The target was an HPt domain-containing protein from Moritella, with the sequence: MNIDISDSLRHFFGRYSEERRLPLYRALVEELVNIHQQTALVDNDEKLNALKHQLKGICRYLSLALDEQINMMATLGQLHCLTDNIYGQVAAIEDEL

The starting design was an 83-residue minibinder, with the sequence: SLEELEEEAEELEEEISETNPEMKEAAEDFLEKFKKVVKKGKISIEDVKEILKELVKKYPSSEYRLFYKMVKKVIKEEMEKLQ

The two are predicted to dock like this:
């Protein structure tokens, strides 16, 4: 799944003062790295559901409408790919913060 | 100063409330508890952690995870500036 969230990220971080952006960015990266690492492990229905819930929480906080897309994911591999795509776009905006 | 720290907490509450209206109750609750501790004349990172523990019990949903992490990081960094 390829989604472009760069403008949404810029809009989201742009609402915060400059000094708030780095702590928020660091918190976001920590959560994404954690999900990314766990989705690389052996498939498990309980872990899949927990990580889907965590990623949905992140996306809601960022005002990204991804609930249904995440709900439809049936494997940790699918969630891994989405998380990797989101992480890459988040990492790409670091120098703009 | 404690006054500067309280002002930072107020700005943080306002920014979160505007950005994520769903977090407004939790942000207001944090600020209320934070102000009560500041009125005692001092506040430490351990006090902040205790406030966040109370909030986790009251607002346990996964969407609050970023809010808790961000609040802790912002307040900790501001406390470090005061030294």
């Amino acid at each position: 799944m390829n989604i472009d969230i760069s403008d949404s990220l810029r809009h989201f971080f742009g609402r915060y003062s400059e000094e708030r952006r780095l702590p928020l960015y660091r918190a976001l990266v920590e959560e994404l790295v954690n999900i990314h690492q766990q989705t690389a492990l052996v498939d498990n229905d309980e872990k899949l559901n927990a990580l889907k819930h965590q990623l949905k929480g992140i996306c809601r906080y960022l005002s990204l409408a991804l609930d249904e897309q995440i709900n439809m994911m049936a494997t940790l591999g699918q969630l891994h790919c989405l998380t990797d795509n989101i992480y890459g776009q988040v990492a790409a905006i670091e120098d703009e913060l | 100063s404690l006054e500067e720290l309280e002002e930072e907490a107020e700005e943080l509450e306002e920014e979160i409330s505007e950005t994520n209206p769903e977090m407004k109750e939790a942000a207001e609750d944090f600020l209320e508890k934070f102000k009560k501790v500041v009125k005692k004349g001092k506040i430490s990172i351990e006090d902040v952690k205790e406030i966040l523990k109370e909030l986790v019990k009251k607002y346990p949903s996964s969407e609050y995870r970023l809010f808790y992490k961000m609040v802790k990081k912002v307040i900790k960094e501001e406390m470090e500036k005061l030294q």

The site was largely helical, comprising target residues from R15 to E31 and from H53 to Y61. It offered nonpolar and aromatic surface at Y16, P23, L24, A27, L28 and Y61, positive charges at R15, R20, R26 and R60, and negative charges at E30 and E31. The binder engaged it through helix 1, helix 4 and the loops adjoining them. All structures and effects on binding described here were predicted by computation, and none was measured. Each mutant was made from, and compared with, the best design up to that point, called the template.

E11P, in helix 1, was expected to reduce affinity sharply. Binder E11 had formed a salt bridge with target R20 while lying near the like charge of target E19. The mutant could not be placed reliably on the target. Proline lacks both the charge and a backbone NH, so it may have disturbed the helix as well as removing the salt bridge.

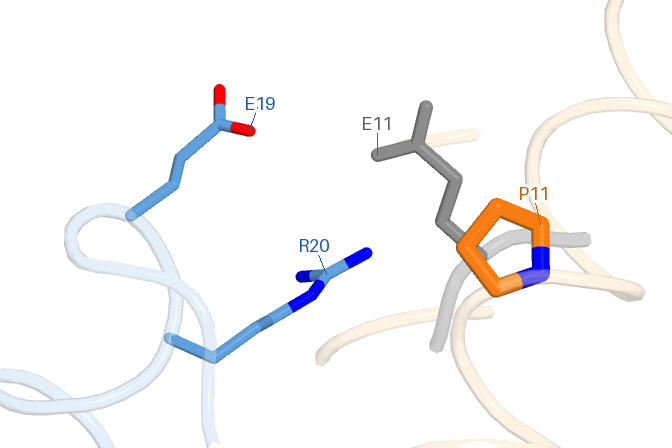
E11P beside target E19 and R20, with the old side chain in gray, the new one in orange and target residues in blue. Each close-up shows one of several predicted models, with close polar atoms joined by dashes; the text counts only contacts that most of the models share.

E63D with F67Y made the design far less likely to bind, by the model. In the template, loop residue E63 lay against target G57 and paired with target R60, while F67 in helix 4 grazed target Y61. No dependable binding mode emerged, and the effect of the shorter acid could not be separated from that of the added hydroxyl.

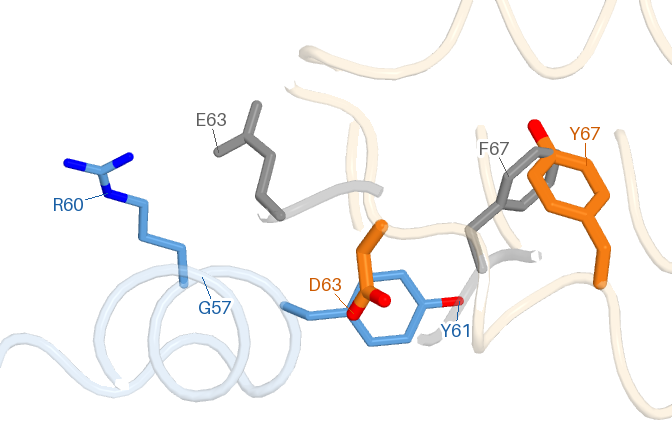
E63D and F67Y, overlaid on the template's pose, with target G57, R60 and Y61.

S62P left the expected affinity essentially unchanged, and the template was kept. The binder's loop serine had touched target H53 and hydrogen-bonded to its backbone. Proline gave up that bond but rested against both H53 and G57 of the target, which may have been an even exchange.

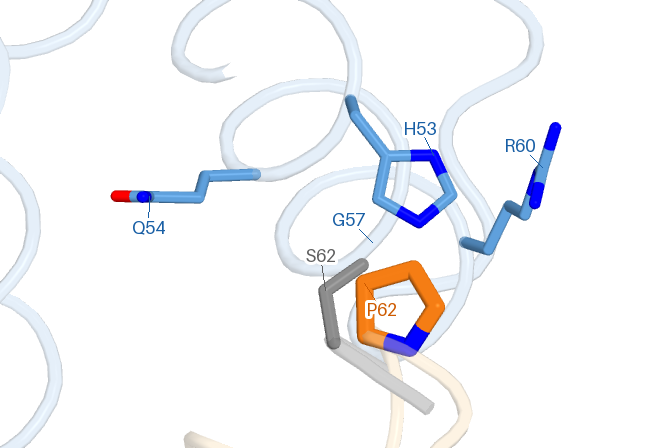
S62P with target H53, Q54, G57 and R60.

Combining S62T with E77G was expected to reduce affinity greatly. The first substitution put a branched side chain next to target H53. The second removed a salt bridge from helix 4 to target R26 and introduced glycine, which tends to destabilize helices. The predicted complex was too uncertain to show which mattered.

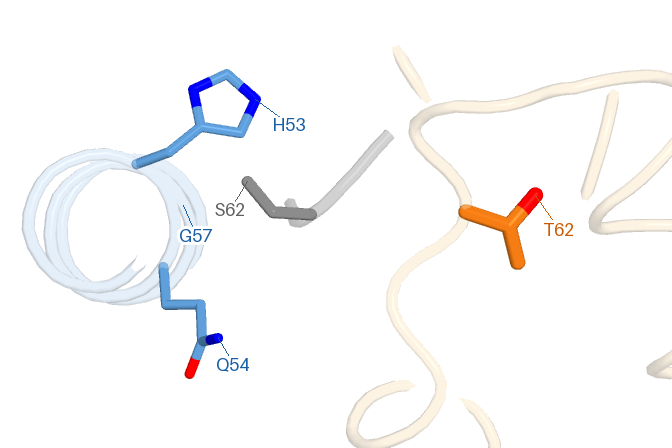
S62T, superimposed on the template's pose, near target H53, Q54 and G57.

The double mutant L12Q and E15D was much less likely to bind, by the model. Both original helix 1 residues had leaned on target R20, and E15 also formed a salt bridge with it, contacted target Y16 and hydrogen-bonded to target S17. The mutant had no well-defined placement. Lost nonpolar contact, the shorter reach of aspartate, or both could have been responsible.

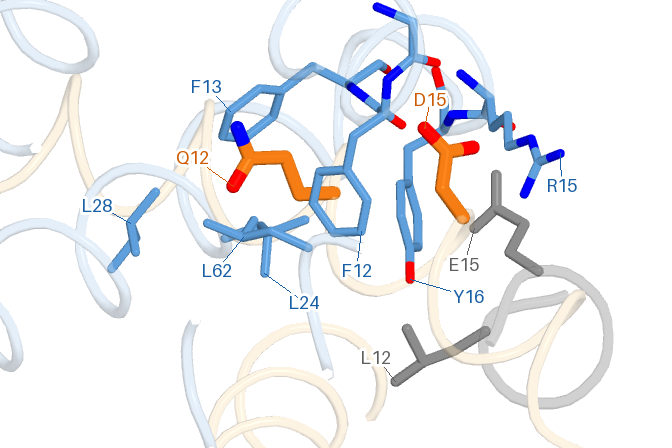
L12Q and E15D, laid onto the template's pose, with target residues including F12, R15, Y16 and L24.

E8N was expected to enhance affinity greatly, and this mutant became the template. In helix 1, E8 had made a salt bridge and a backbone hydrogen bond with target R20, but it also sat close to target E19. Asparagine only brushed R20. Elsewhere, binder E11 no longer lay near E19, and binder I16, R65 and M70 gained contact with target Y16, E31 and F12, respectively. Relief of repulsion around E19, together with this new packing, plausibly outweighed the polar contacts that were lost.

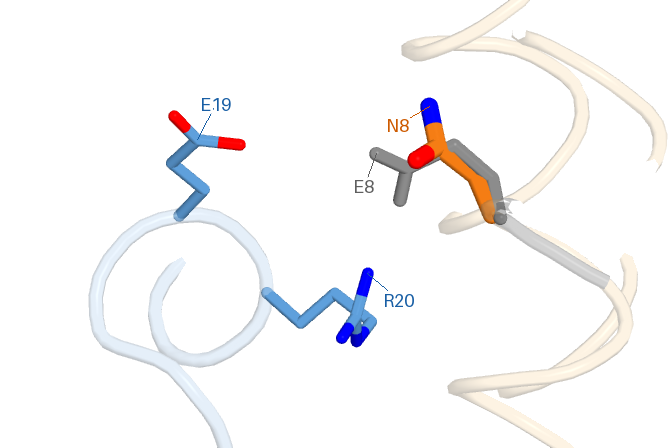
E8N with target E19 and R20.

N20K made the design more likely to bind, by the model, and was carried forward alongside E8N. Like asparagine, lysine in this loop lay against target Y61 and hydrogen-bonded to its backbone, so the local contacts did not explain the gain. It may have come from adjustments elsewhere, including a backbone hydrogen bond between binder E18 and target R15 and packing of binder E63 against target R60.

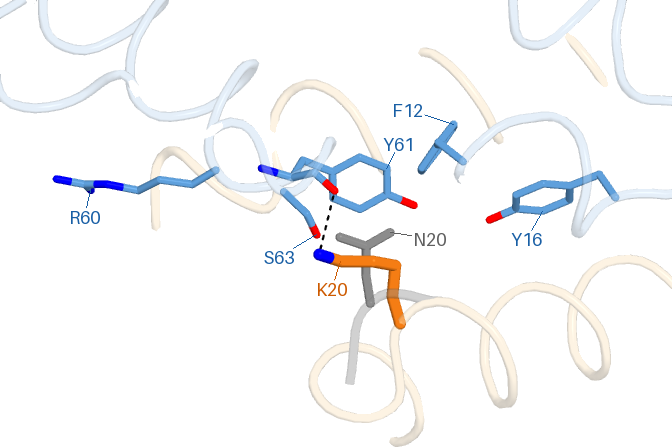
N20K among target F12, Y16, R60, Y61 and S63.

A large reduction in affinity was expected from E63S. The binder's glutamate had lain along target R60, whereas serine scarcely reached target G57, R60 or Y61. The bond between binder E18 and target R15 also disappeared. A small, neutral side chain appeared poorly matched to the long, positively charged R60.

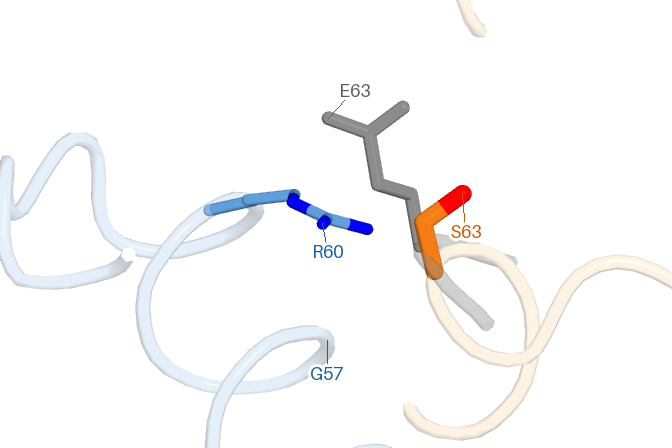
E63S next to target G57 and R60.

E63M also left the design far less likely to bind, by the model, and gave no trustworthy arrangement of the two chains. Methionine offers length comparable to glutamate without the charge. This suggested that reach alone was insufficient opposite target R60 and that the carboxylate contributed.

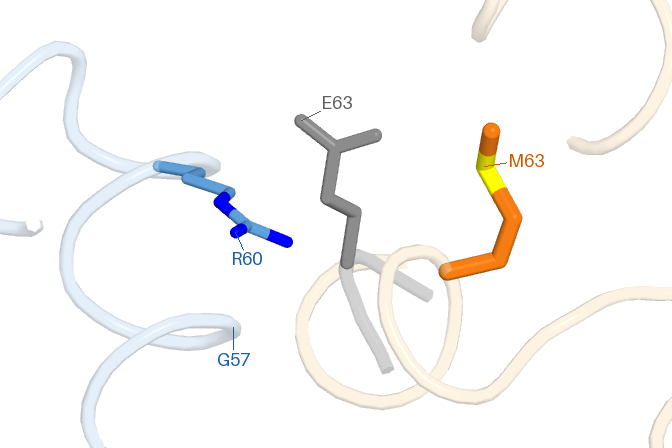
E63M, overlaid on the template's pose, with target G57 and R60.

S62P together with M70T was expected to reduce affinity markedly. Proline again contacted target H53 and G57. In helix 4, M70 had spanned target F12, L24, A27 and Y61, of which threonine retained only L24. The smaller nonpolar contact was a plausible cause, although this mutant did not separate the two substitutions.

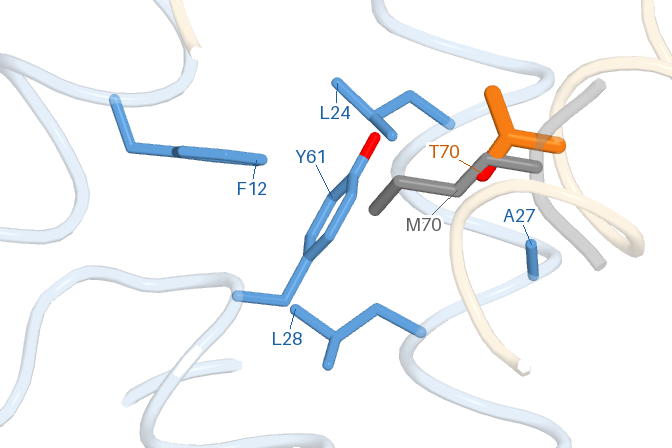
M70T with target F12, L24, A27, L28 and Y61.

K20D with F67L was expected to enhance affinity, and both substitutions joined E8N in the template. Binder K20 had engaged only target Y61. Aspartate formed a salt bridge with target R15, and both hydrogen-bonded to and rested against target Y16 and Y61. A short carboxylate seemed well suited to this cluster of an arginine and two tyrosines, all hydrogen-bond donors. Leucine at binder position 67 preserved the contact with Y61, which binder E63 and Y64 now also touched, and binder T19 gained a backbone hydrogen bond with R15. The contacts changed most at position 20, but this comparison alone could not apportion the gain.

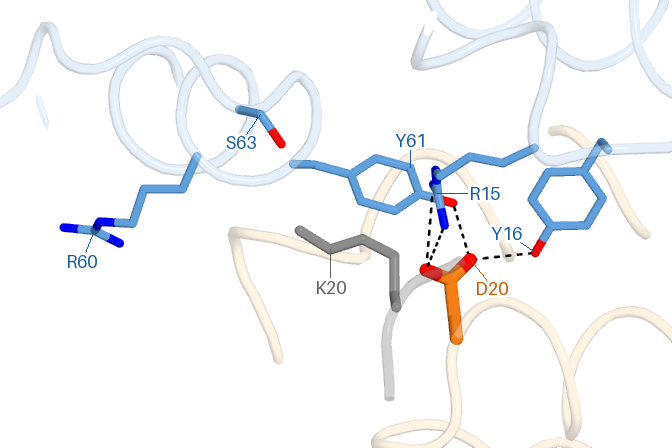
K20D among target R15, Y16, R60, Y61 and S63.

By the model, T19I was far less likely to bind than the new template. Isoleucine at the end of helix 1 still lay against target R15 and Y16, but the backbone hydrogen bond with R15 was gone. Neighboring binder D20 also lost its salt bridge to R15 and its contacts with Y16. The bulkier side chain may have displaced this polar network.

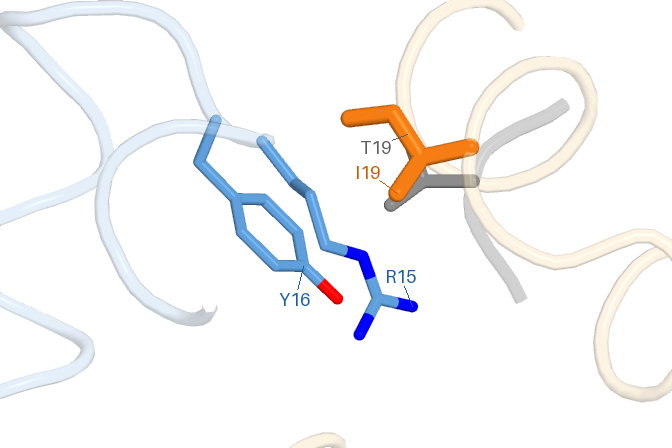
T19I beside target R15 and Y16.

Pairing E63Q with the reversion L67F was expected to reduce affinity severely. Binder E63 had contacted target R60 and Y61, and binder L67 had contacted Y61, but their replacements made only glancing contact. Binder D20 and Y64 also lost packing against target Y16 and Y61, respectively. Either the missing charge or the larger ring could have loosened this region.

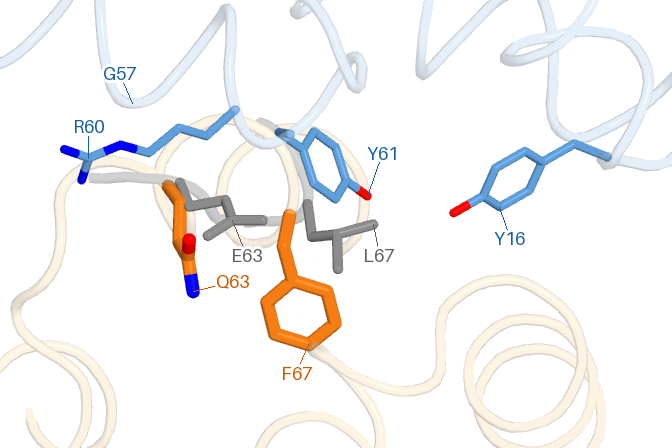
E63Q and L67F with target Y16, G57, R60 and Y61.

S62P alone, on this template, made binding much less likely, by the model. Proline touched target H53 and G57 as before, but binder E63 and Y64 drew away from target Y61, and binder D20 lost its packing against target Y16. New salt bridges to target R60 and R26 did not compensate. The substitution had been neutral in the starting design, so its rigid backbone may have conflicted specifically with the loop arrangement that had since formed around Y61.

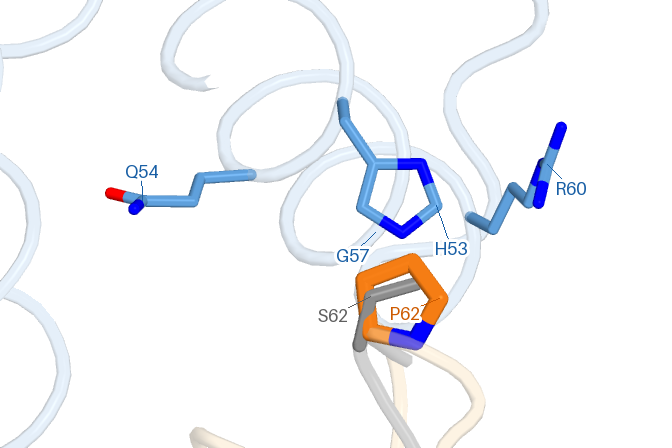
S62P near target H53, Q54, G57 and R60.

T19I combined with D20K was expected to cause a large reduction in affinity. Isoleucine again lacked the backbone bond with target R15, and lysine exchanged the aspartate's interactions with target R15, Y16 and Y61 for a hydrogen bond to the backbone of target R60. The binder shifted on the target, and its E63 and Y64 lost contact with Y61.

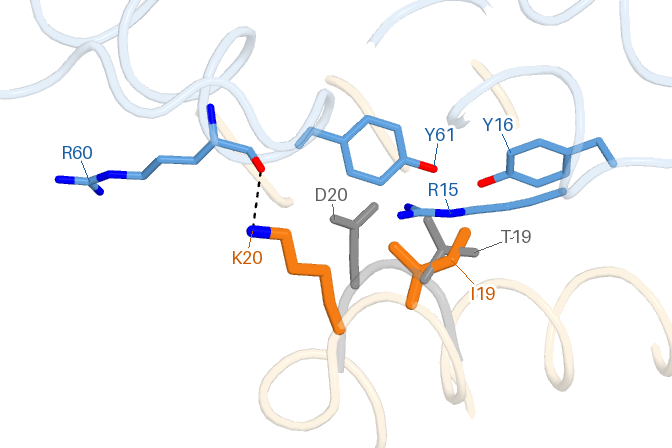
T19I and D20K, with the template laid onto the mutant's pose, beside target R15, Y16, R60 and Y61.

The mutant carrying L67F and K73N was far less likely to bind, by the model. In helix 4, K73 had lain across target R26 and A27 and formed a salt bridge with target E30. The shorter, neutral asparagine instead touched target P23 and hydrogen-bonded to its backbone. Phenylalanine again only skimmed target Y61, and binder D20 lost its salt bridge to target R15. Neither substitution could be singled out.

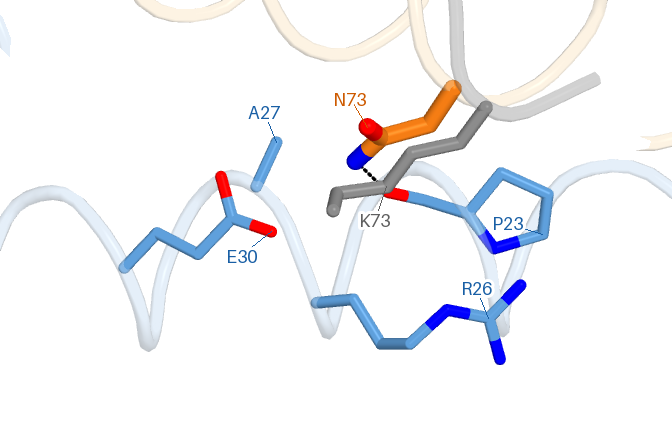
K73N with target P23, R26, A27 and E30.

D20Y with S62L was expected to reduce affinity steeply, and no reliable complex was obtained. Tyrosine removed the charge that had paired with target R15, while leucine enlarged the side chain facing target H53. Added bulk may have been difficult to accommodate in either binder loop.

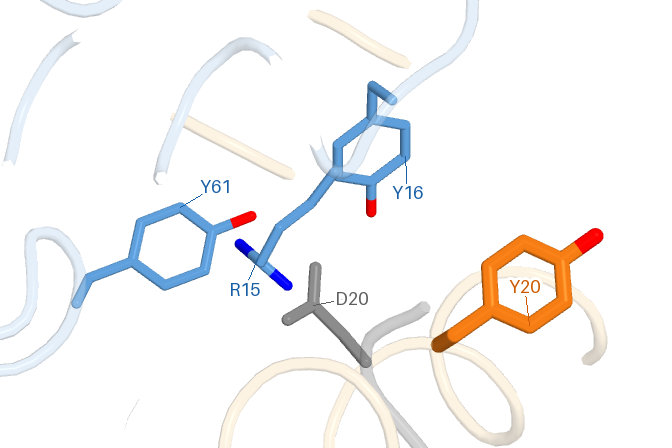
D20Y, superimposed on the template's pose, with target R15, Y16 and Y61.

On its own, D20K made the design much less likely to bind, by the model. Lysine still touched target Y61 and hydrogen-bonded to the backbone of target R60 and Y61, but it lacked the aspartate's interactions with target R15 and Y16. Because binder L67 was retained, this mutant isolated the advantage of aspartate over lysine, which probably reflected a better match to R15 and the tyrosines.

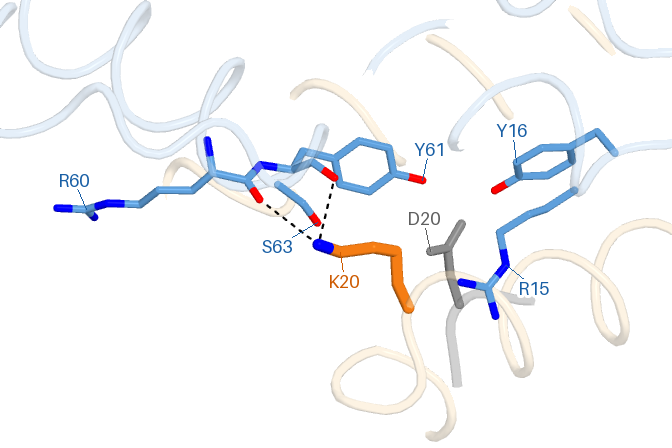
D20K among target R15, Y16, R60, Y61 and S63.

M70T alone was expected to reduce affinity greatly. Binder M70 had covered target P23 and L24 in this template, whereas threonine reached only L24. The effect extended to binder D20, which lost its interactions with target R15 and Y16. A long, flexible, nonpolar side chain probably seated helix 4 better than a short, branched, polar one.

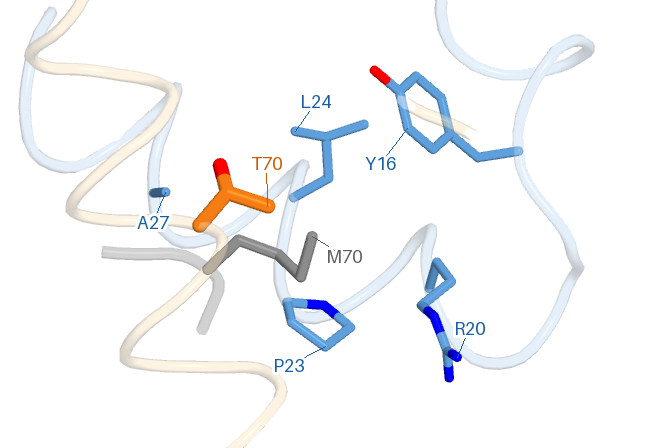
M70T with target Y16, R20, P23, L24 and A27.

The best design overall carried E8N, N20D and F67L relative to the start. By the model, it was far more likely to bind than the starting design, and its interface was predicted with confidence. Its sequence was: SLEELEENAEELEEEISETDPEMKEAAEDFLEKFKKVVKKGKISIEDVKEILKELVKKYPSSEYRLLYKMVKKVIKEEMEKLQ

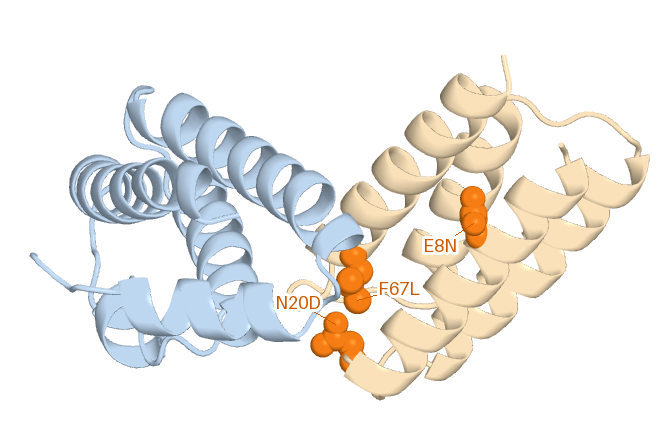
The final complex, with the target in pale blue, the binder in pale orange and the side chains changed by E8N, N20D and F67L as orange spheres.

Taken together, the predictions favored a binder that engaged target R15, Y16 and Y61 with a short acid at position 20, supported by threonine rather than isoleucine at 19. They favored neutral asparagine over glutamate at binder position 8, near target E19, even at the cost of a salt bridge. In the loop before helix 4, they favored serine at 62 and glutamate at 63, opposite target H53 and R60. Helix 4 supplied nonpolar contact through L66, L67, M70 and V74, and met target E30 and E31 with the basic residues R65, K69 and K73. Of these, only M70 was tested alone, and its long side chain was strongly preferred to threonine. Support for binder L67 and K73, and for L12 and E15 against target R20, came only from contacts and double mutants.

The predictions argued against proline at binder position 11, serine or methionine at 63, and lysine in place of aspartate at 20. Proline at 62 was also disfavored once the loop had settled against target Y61, so a substitution tolerated in one template could not be assumed safe in the next.